# Mutating a minibinder against a carboxymuconolactone decarboxylase family protein

The target was a carboxymuconolactone decarboxylase family protein from Sphingobacteriaceae.

Target sequence: MIMKKQKYIIAKYDRGKAILEQLTGVAEKDPKTGYAAFAPTIELFLKEHLFADIFERDILTYAERELVTVSVLASIGGVQPMLKSHLAICLNVGLSEEQLQQFIIIIKSTVGKKEAIVAQKIFDEVLANRK

Starting binder: MSEFFVFVLSIFLKVSKKVAKFTKKNNASPKEVEEFFKKEVSKHVKDPTDRSFLLEMIDYMFSF

In silico complex, binder last:
Amino acid sequence: MIMKKQKYIIAKYDRGKAILEQLTGVAEKDPKTGYAAFAPTIELFLKEHLFADIFERDILTYAERELVTVSVLASIGGVQPMLKSHLAICLNVGLSEEQLQQFIIIIKSTVGKKEAIVAQKIFDEVLANRK
Amino acid sequence: MSEFFVFVLSIFLKVSKKVAKFTKKNNASPKEVEEFFKKEVSKHVKDPTDRSFLLEMIDYMFSF
């Protein structure tokens, strides 16, 4: 089970990259500056998801799994240590600070203001710890 | 985002409202919250493959 999960993390990025290179006929070069400086861009993640998940029938990317996870944990409440851990994992699997900030805004409008305030506080702690 | 991502998120957020009420009303431990969440999700997802995947996601959520 553990080796299967690790294989999914490593293999998905590589498979999506390979499909994109196959379709374009060009090997992708270094990550771009600015928009891409953090991790593969949101556009790159969408292309990897579209190509890897739609054409290879993968179910969810690790970034998508983490987005679902933090949405649930923020909505449930009372599991703040777990929410903190998973917000850190979100950044590790390539979600940007801006994406997670937008996600907290969505929590405010869909779940509630109190839940969004808690999520924001925890996210600020995560960012502070990674500096 | 995939159509499956939206499907999963919609189910989990819908169920999460019930789980939030359960957690507060019962002062539930994380383990009790996880088990209730799994039970409620299973009611909404009948396809065995989808259900197994969603239950595995819940296991993962509460592992940290």

Every structure and every shift in binding described here came from prediction, not from measurement.

1. Grafting A20L, F37E and F64N onto the starting binder left its predicted grip about the same. L20 kept the alanine's contact with target I76 and added target E115. E37 only grazed target V72 and I76, and N64 target H86 and I89, where the phenylalanines had packed. New contacts, including a hydrogen bond from binder T23 to the backbone of target I76, may have offset those losses. The starting binder remained the current lead.

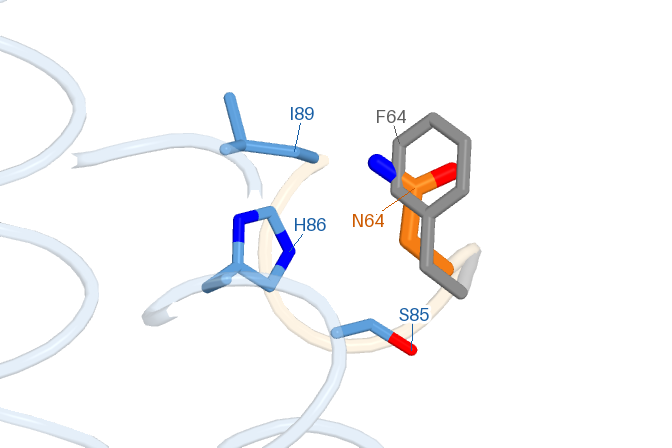
F64N beside target S85, H86 and I89, with the old side chain gray, the new one orange and target residues blue. These views use one predicted model apiece and draw its polar contacts as dashes; a bond that most other predictions lack is treated as absent in the text.

2. After F5W, S16G and F64M, the binder was predicted to bind far more loosely. F5 had lain against target E64, L67 and V68, whereas W5 met target L60 and V68 in a shifted pose. M64 gave up the packing on target H86 and I89. G16 had little contact to lose, although glycine can destabilize a helix. The mutant was dropped.

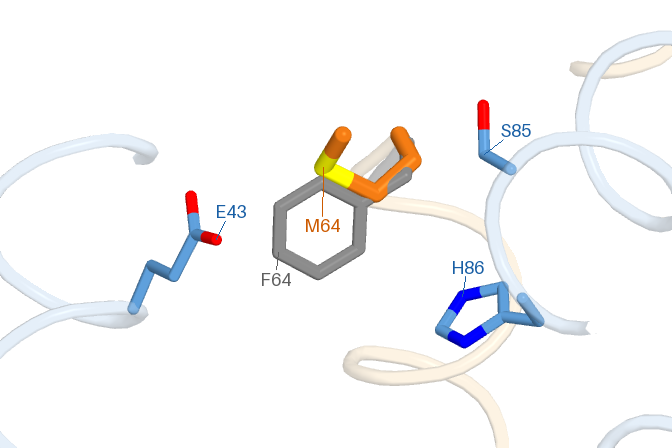
F64M near target E43, S85 and H86, with the old binder laid onto the new pose.

3. Taken alone, L13M was predicted to bind more tightly than the current lead. In the binder's first helix, L13 had packed against target S71, and M13 reached target V72 as well. The longer, unbranched side chain probably followed the surface of this target helix more closely. This mutant became the current lead.

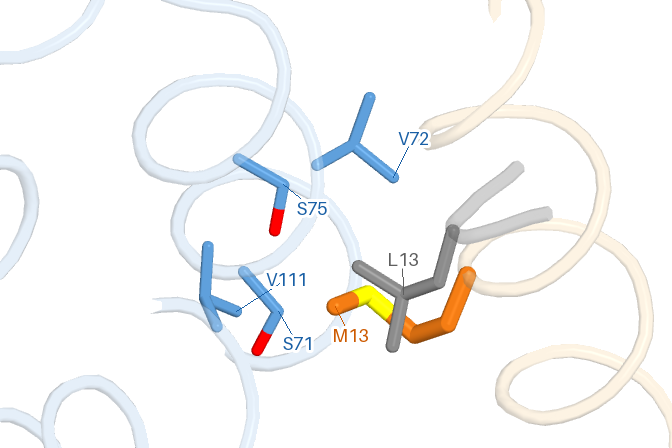
L13M beside target S71, V72, S75 and V111.

4. With M1W, Y60T and F62I, the binder ranked far below the current lead in predicted binding. Y60, in the third helix, had hydrogen-bonded to target E66 and packed against it and target H86; the short T60 merely brushed target R65. I62 lost the packing on target I76 and M82, and the pose shifted. W1 settled against target E64 and L67, apparently too little compensation, and the mutant was discarded.

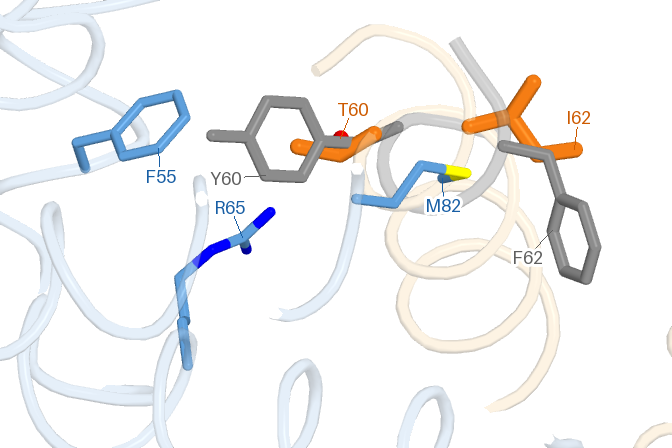
Y60T and F62I near target F55, R65 and M82, with the old binder laid onto the new pose.

5. When F4E, V33L and H44N were introduced, affinity was expected to stay put. E4 still rested on target I59 but no longer on target L60. In the second helix, L33 was as marginal to the interface as the valine, and position 44 had no lasting contact in either form. The binder seemed able to spare the ring at position 4. The current lead was kept.

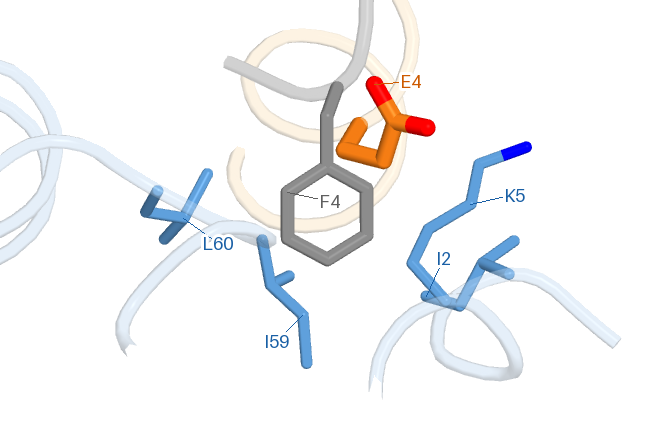
F4E beside target I2, K5, I59 and L60.

6. Adding S16M, V33G and F53V to the current lead greatly loosened its predicted grip. The mutant could not be placed reliably on the target, so only the old contacts offered clues. F53, in the third helix, had covered target I59, L60 and R65, which valine may be too short to do. M16 might also have crowded the interface, and G33 weakened the second helix. None was carried forward.

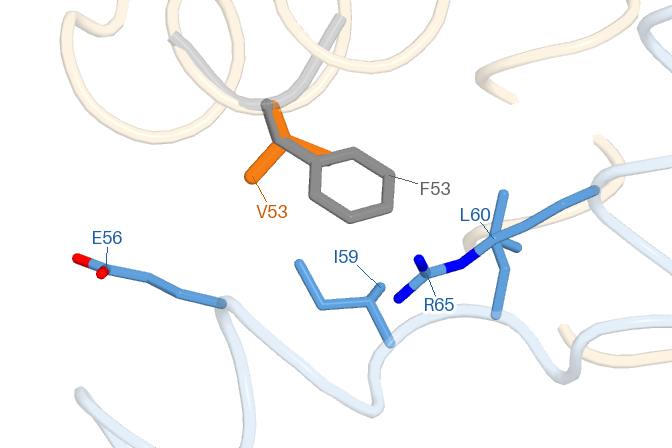
F53V near target E56, I59, L60 and R65, with the mutant laid onto the earlier design's pose.

7. After E3K, E40R and Y60W, the binder was predicted to bind more tightly. W60 preserved the tyrosine's hydrogen bond to target E66 and its packing, and added contact with target I89 and a backbone hydrogen bond to target H86. Tryptophan offers a broader ring while still donating a hydrogen bond. Positions 3 and 40 had no steady contact, making W60 the likeliest cause, though it was not tested alone. All three mutations entered the current lead.

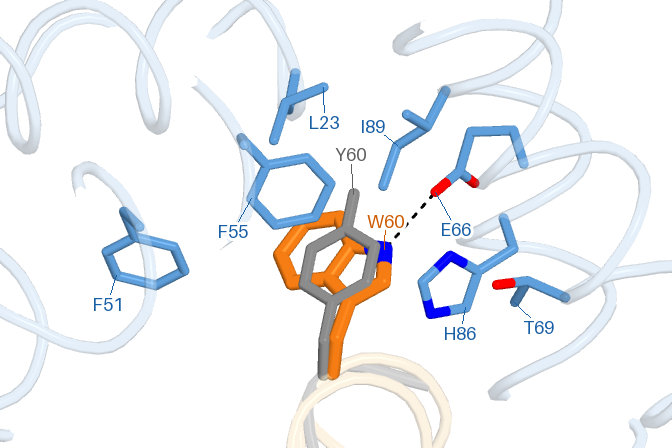
Y60W among target L23, F51, F55, E66, T69, H86 and I89, with the old binder laid onto the new pose.

8. Taken together, F5I, A20M and E56K were predicted to make binding far weaker than in the current lead. No dependable pose emerged. F5 had spanned target L60, E64 and V68, a surface that a smaller, branched isoleucine might cover poorly. A20 had sat against target I76, and binder E56 had no regular partner. The three effects could not be separated, and the mutant was set aside.

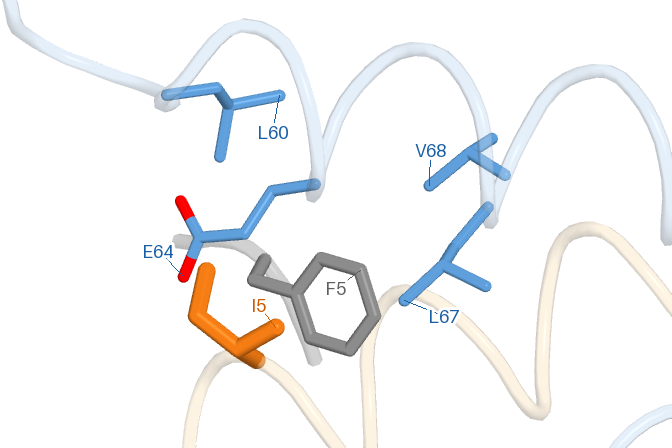
F5I near target L60, E64, L67 and V68, with the mutant laid onto the earlier design's pose.

9. With F5T, F53W and D59G, the binder fell below the current lead in predicted binding. T5 retained only target L60 of the phenylalanine's partners. W53, despite its size, just skimmed target I54 and L60, whereas F53 had packed against target L60 and R65. Position 59 stayed off the interface. Binder F4 and M57 also lost target L60, suggesting that this hydrophobic patch had loosened. The mutant was not kept.

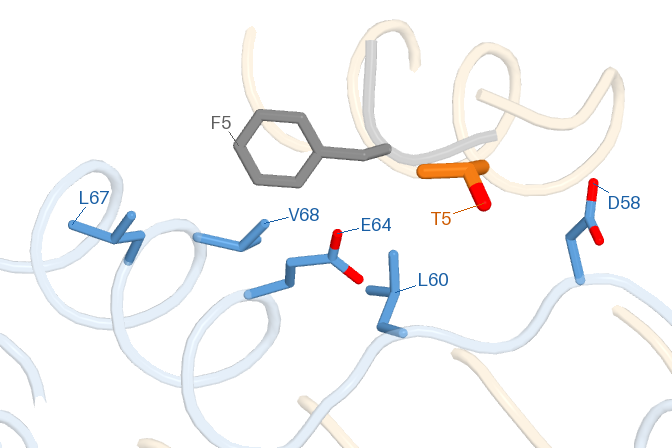
F5T beside target D58, L60, E64, L67 and V68.

10. In the case of M1N, F5G and F53E, affinity was expected to drop sharply. Position 1 remained peripheral, but G5 had no side chain to replace the ring, and binder V8 and L9 both came away from target V68. E53 exchanged packing on target L60 and R65 for a salt bridge with target R57. The charge pair apparently could not repay the lost nonpolar contact, and the current lead stood.

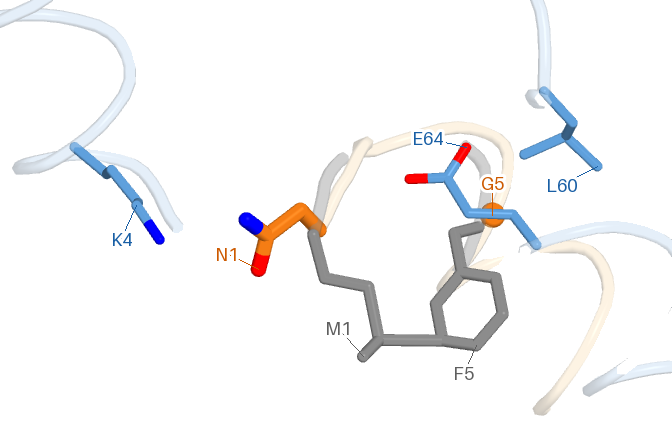
F5G and M1N near target K4, L60 and E64, with the old binder laid onto the new pose.

11. Grafting E56D onto the current lead left its modelled grip essentially unchanged. This third-helix glutamate had made no persistent contact, and the aspartate only grazed target L50. Shortening a largely unengaged side chain while keeping its charge presumably altered little. The binder kept E56.

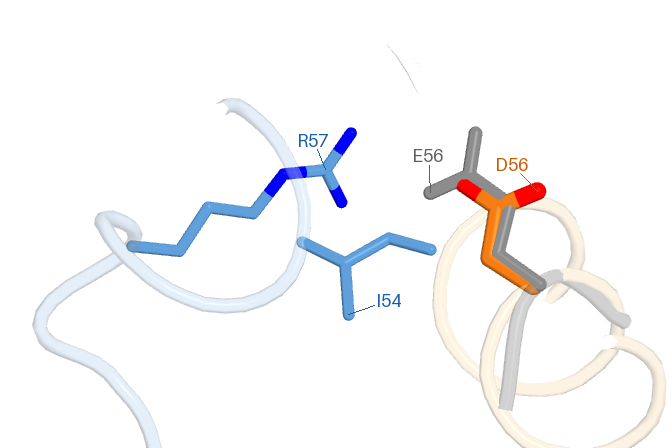
E56D beside target I54 and R57.

12. After F5D, L9V and E56Y, the binder was computed to bind much more loosely. D5 touched target I59 and L60 but put a negative charge near target E64, which probably repelled it. Binder positions 5, 8 and 9 all stopped packing against target V68. Y56 gained packing on target L50 and I54 and a hydrogen bond to the backbone of that leucine, without rescuing the mutant, which was dropped.

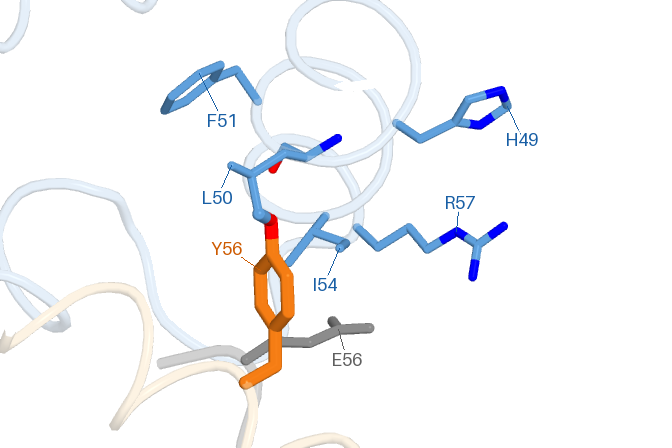
E56Y beside target H49, L50, F51, I54 and R57.

13. As a set, F4E, F12A and S16A were predicted to bind about as tightly as the current lead. E4 again held target I59 alone, A12 lost most of the ring's contact with target V68 and V72, and position 16 remained a glancing contact. Binder S2 gained hydrogen bonds to target E64, and binder M1 met target L67, which may have balanced the losses. The current lead did not change.

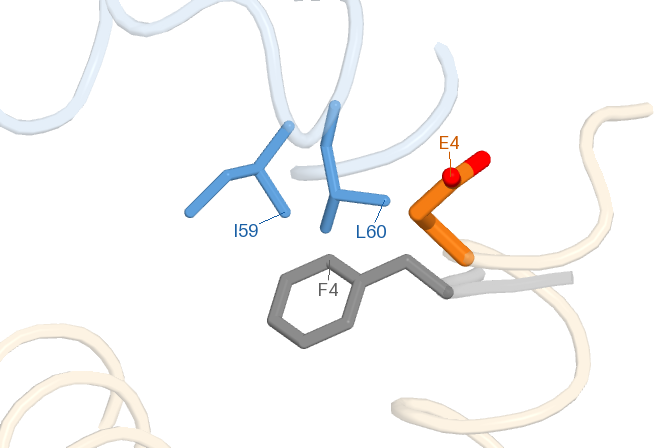
F4E beside target I59 and L60.

14. With F4E, K17R and F37L, the binder ranked above the current lead in predicted binding. E4 kept target I59 and released target L60, L37 drew back from target V72, and position 17 had no steady partner before or after. Elsewhere, binder S2 hydrogen-bonded to target E64 and binder V33 packed against target I76, while other contacts lapsed. These exchanges did not clearly explain the gain. The mutant, with all three mutations, became the current lead.

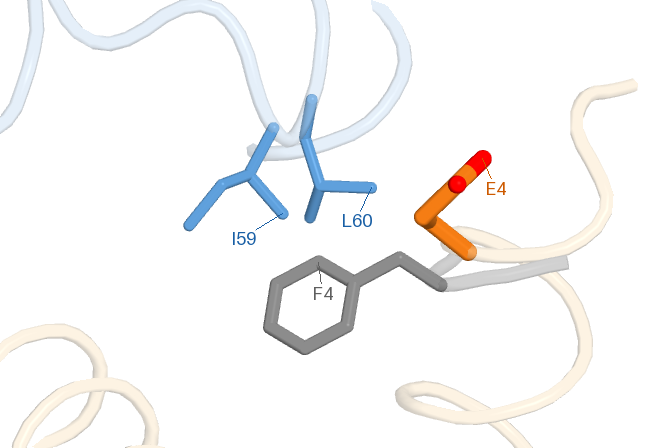
F4E shown with target I59 and L60.

15. When M1D, W60I and F64W were made, predicted affinity decreased steeply. The mutant had no trustworthy pose. In the current lead, W60 nestled among target L23, L50, F51, F55, H86 and I89 and hydrogen-bonded to target E66. Isoleucine has neither the ring nor a side-chain donor, a plausible cause of the loss. W64 might also have fitted poorly where F64 had met target L20, T24 and I89. The mutant was discarded.

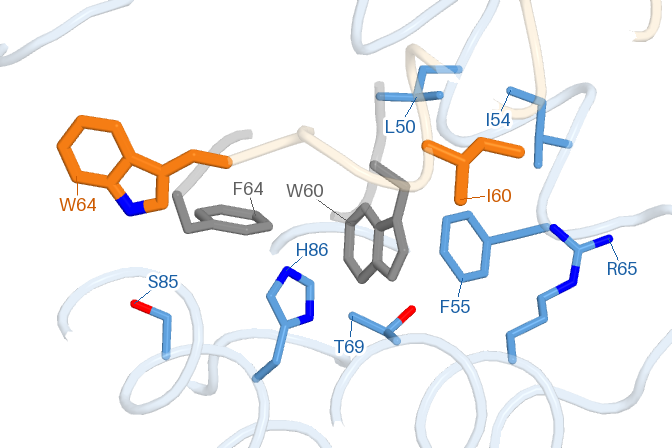
W60I and F64W near target L50, F55, T69 and H86, with the mutant laid onto the earlier design's pose.

16. Introducing E4D into the current lead made no real difference to its predicted grip. The aspartate leaned on target I59 as the glutamate had, so the length of the acidic side chain seemed unimportant near the start of the first helix. E4 was retained.

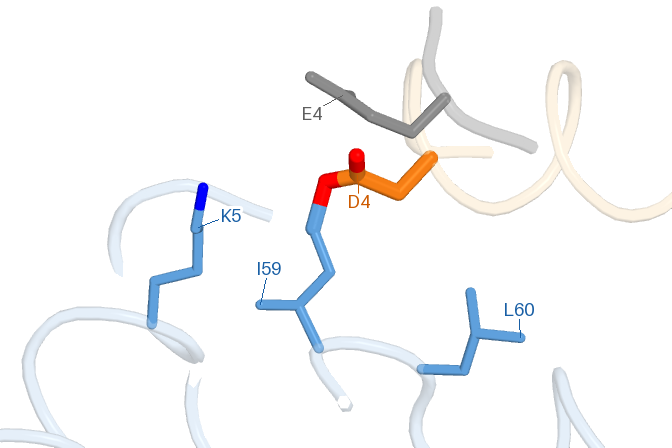
E4D beside target K5, I59 and L60.

17. After F12I, the binder was expected to bind far more loosely. F12 had bridged target V68 and V72, but I12 reached only the latter, and binder M57 lost target L60. Because alanine had been tolerated here alongside other mutations in mutant 13, losing the ring was an incomplete explanation. Isoleucine branches close to the backbone and may have sat awkwardly between the helices. F12 stayed.

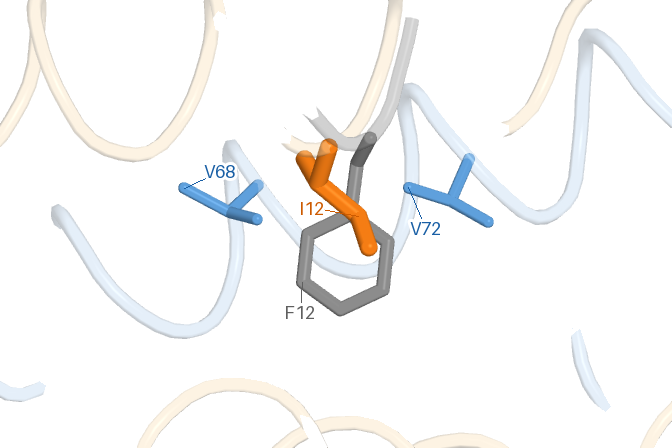
F12I beside target V68 and V72.

18. The mutant combining F5Y, L9Q and S63A was predicted to bind much less tightly than the current lead. The pose shifted, and positions 5 and 9 both left target V68. Y5 met target Q99 and hydrogen-bonded to target Q102, Q9 lay against target I106, and A63 had no stable contact. Added polar groups may have made the original hydrophobic seat less favorable for the first helix. The mutations were not kept.

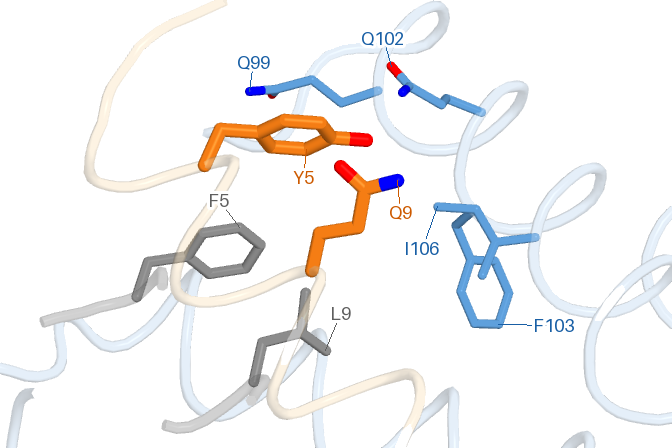
F5Y and L9Q near target Q99, Q102, F103 and I106, with the old binder laid onto the new pose.

19. With F12A, M13R and L37F, the binder placed far below the current lead in computed binding. A12 scarcely reached target V68 and V72, and R13 traded packing on target S71 for a faint touch of target T110, although F37 regained target V72. Since A12 and F37 had been tolerated together in mutant 13, the charged R13 was the main suspect, perhaps compounded by the missing ring beside it. The current lead was retained.

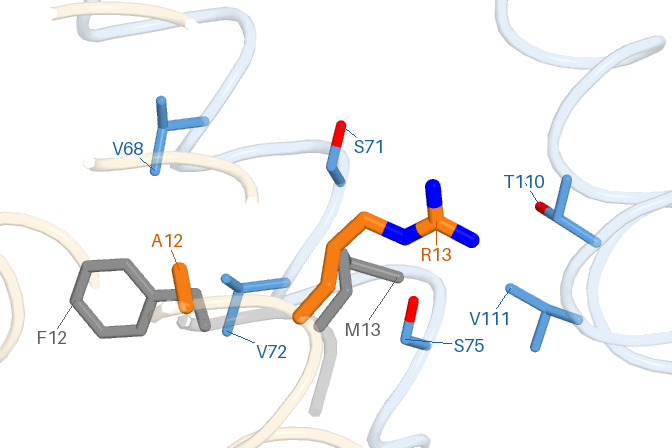
M13R and F12A beside target V68, S71, V72, S75, T110 and V111.

The best design overall was mutant 14, which carried E3K, F4E, L13M, K17R, F37L, E40R and Y60W. It was predicted to bind far better than the starting binder, and its interface was modelled with confidence.

Final binder: MSKEFVFVLSIFMKVSRKVAKFTKKNNASPKEVEEFLKKRVSKHVKDPTDRSFLLEMIDWMFSF

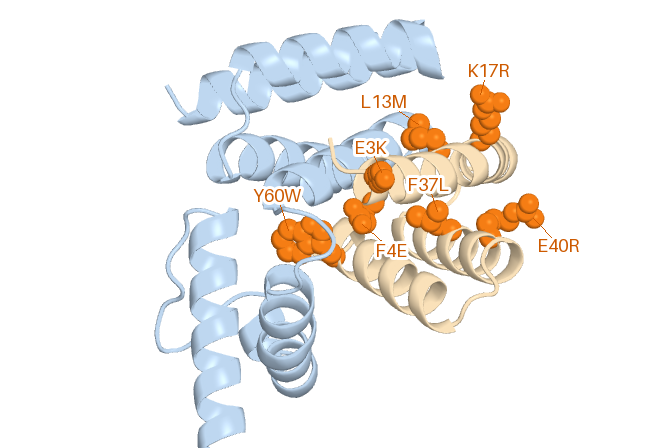
The whole final complex, with the target pale blue, the binder pale orange and side chains that differ from the start as orange spheres.

The predictions favored a binder whose first and third helices carried a mostly hydrophobic interface. On the first helix, they favored phenylalanine at position 5, with nonpolar V8 and L9, around target V68. Every mutant that replaced F5 fared worse, though each had other mutations too. Phenylalanine suited position 12, where isoleucine was costly, and flexible methionine at position 13, against target S71, gave the only gain traced to a single mutation.

On the third helix, the predictions favored a large aromatic hydrogen-bond donor at position 60, with tryptophan reaching both target E66 and the surrounding hydrophobic pocket. Keeping binder F53 over target I59, L60 and R65 also appeared preferable, while binder M57 and M61 supplied further packing but were never varied. Positions 4 and 37 were more forgiving, and position 56 accepted either acidic residue. The changes to avoid, on these predictions, were shrinking position 60, putting polar or charged groups at positions 5, 9 or 13, and giving up central packing for a salt bridge or hydrogen bond at the edge.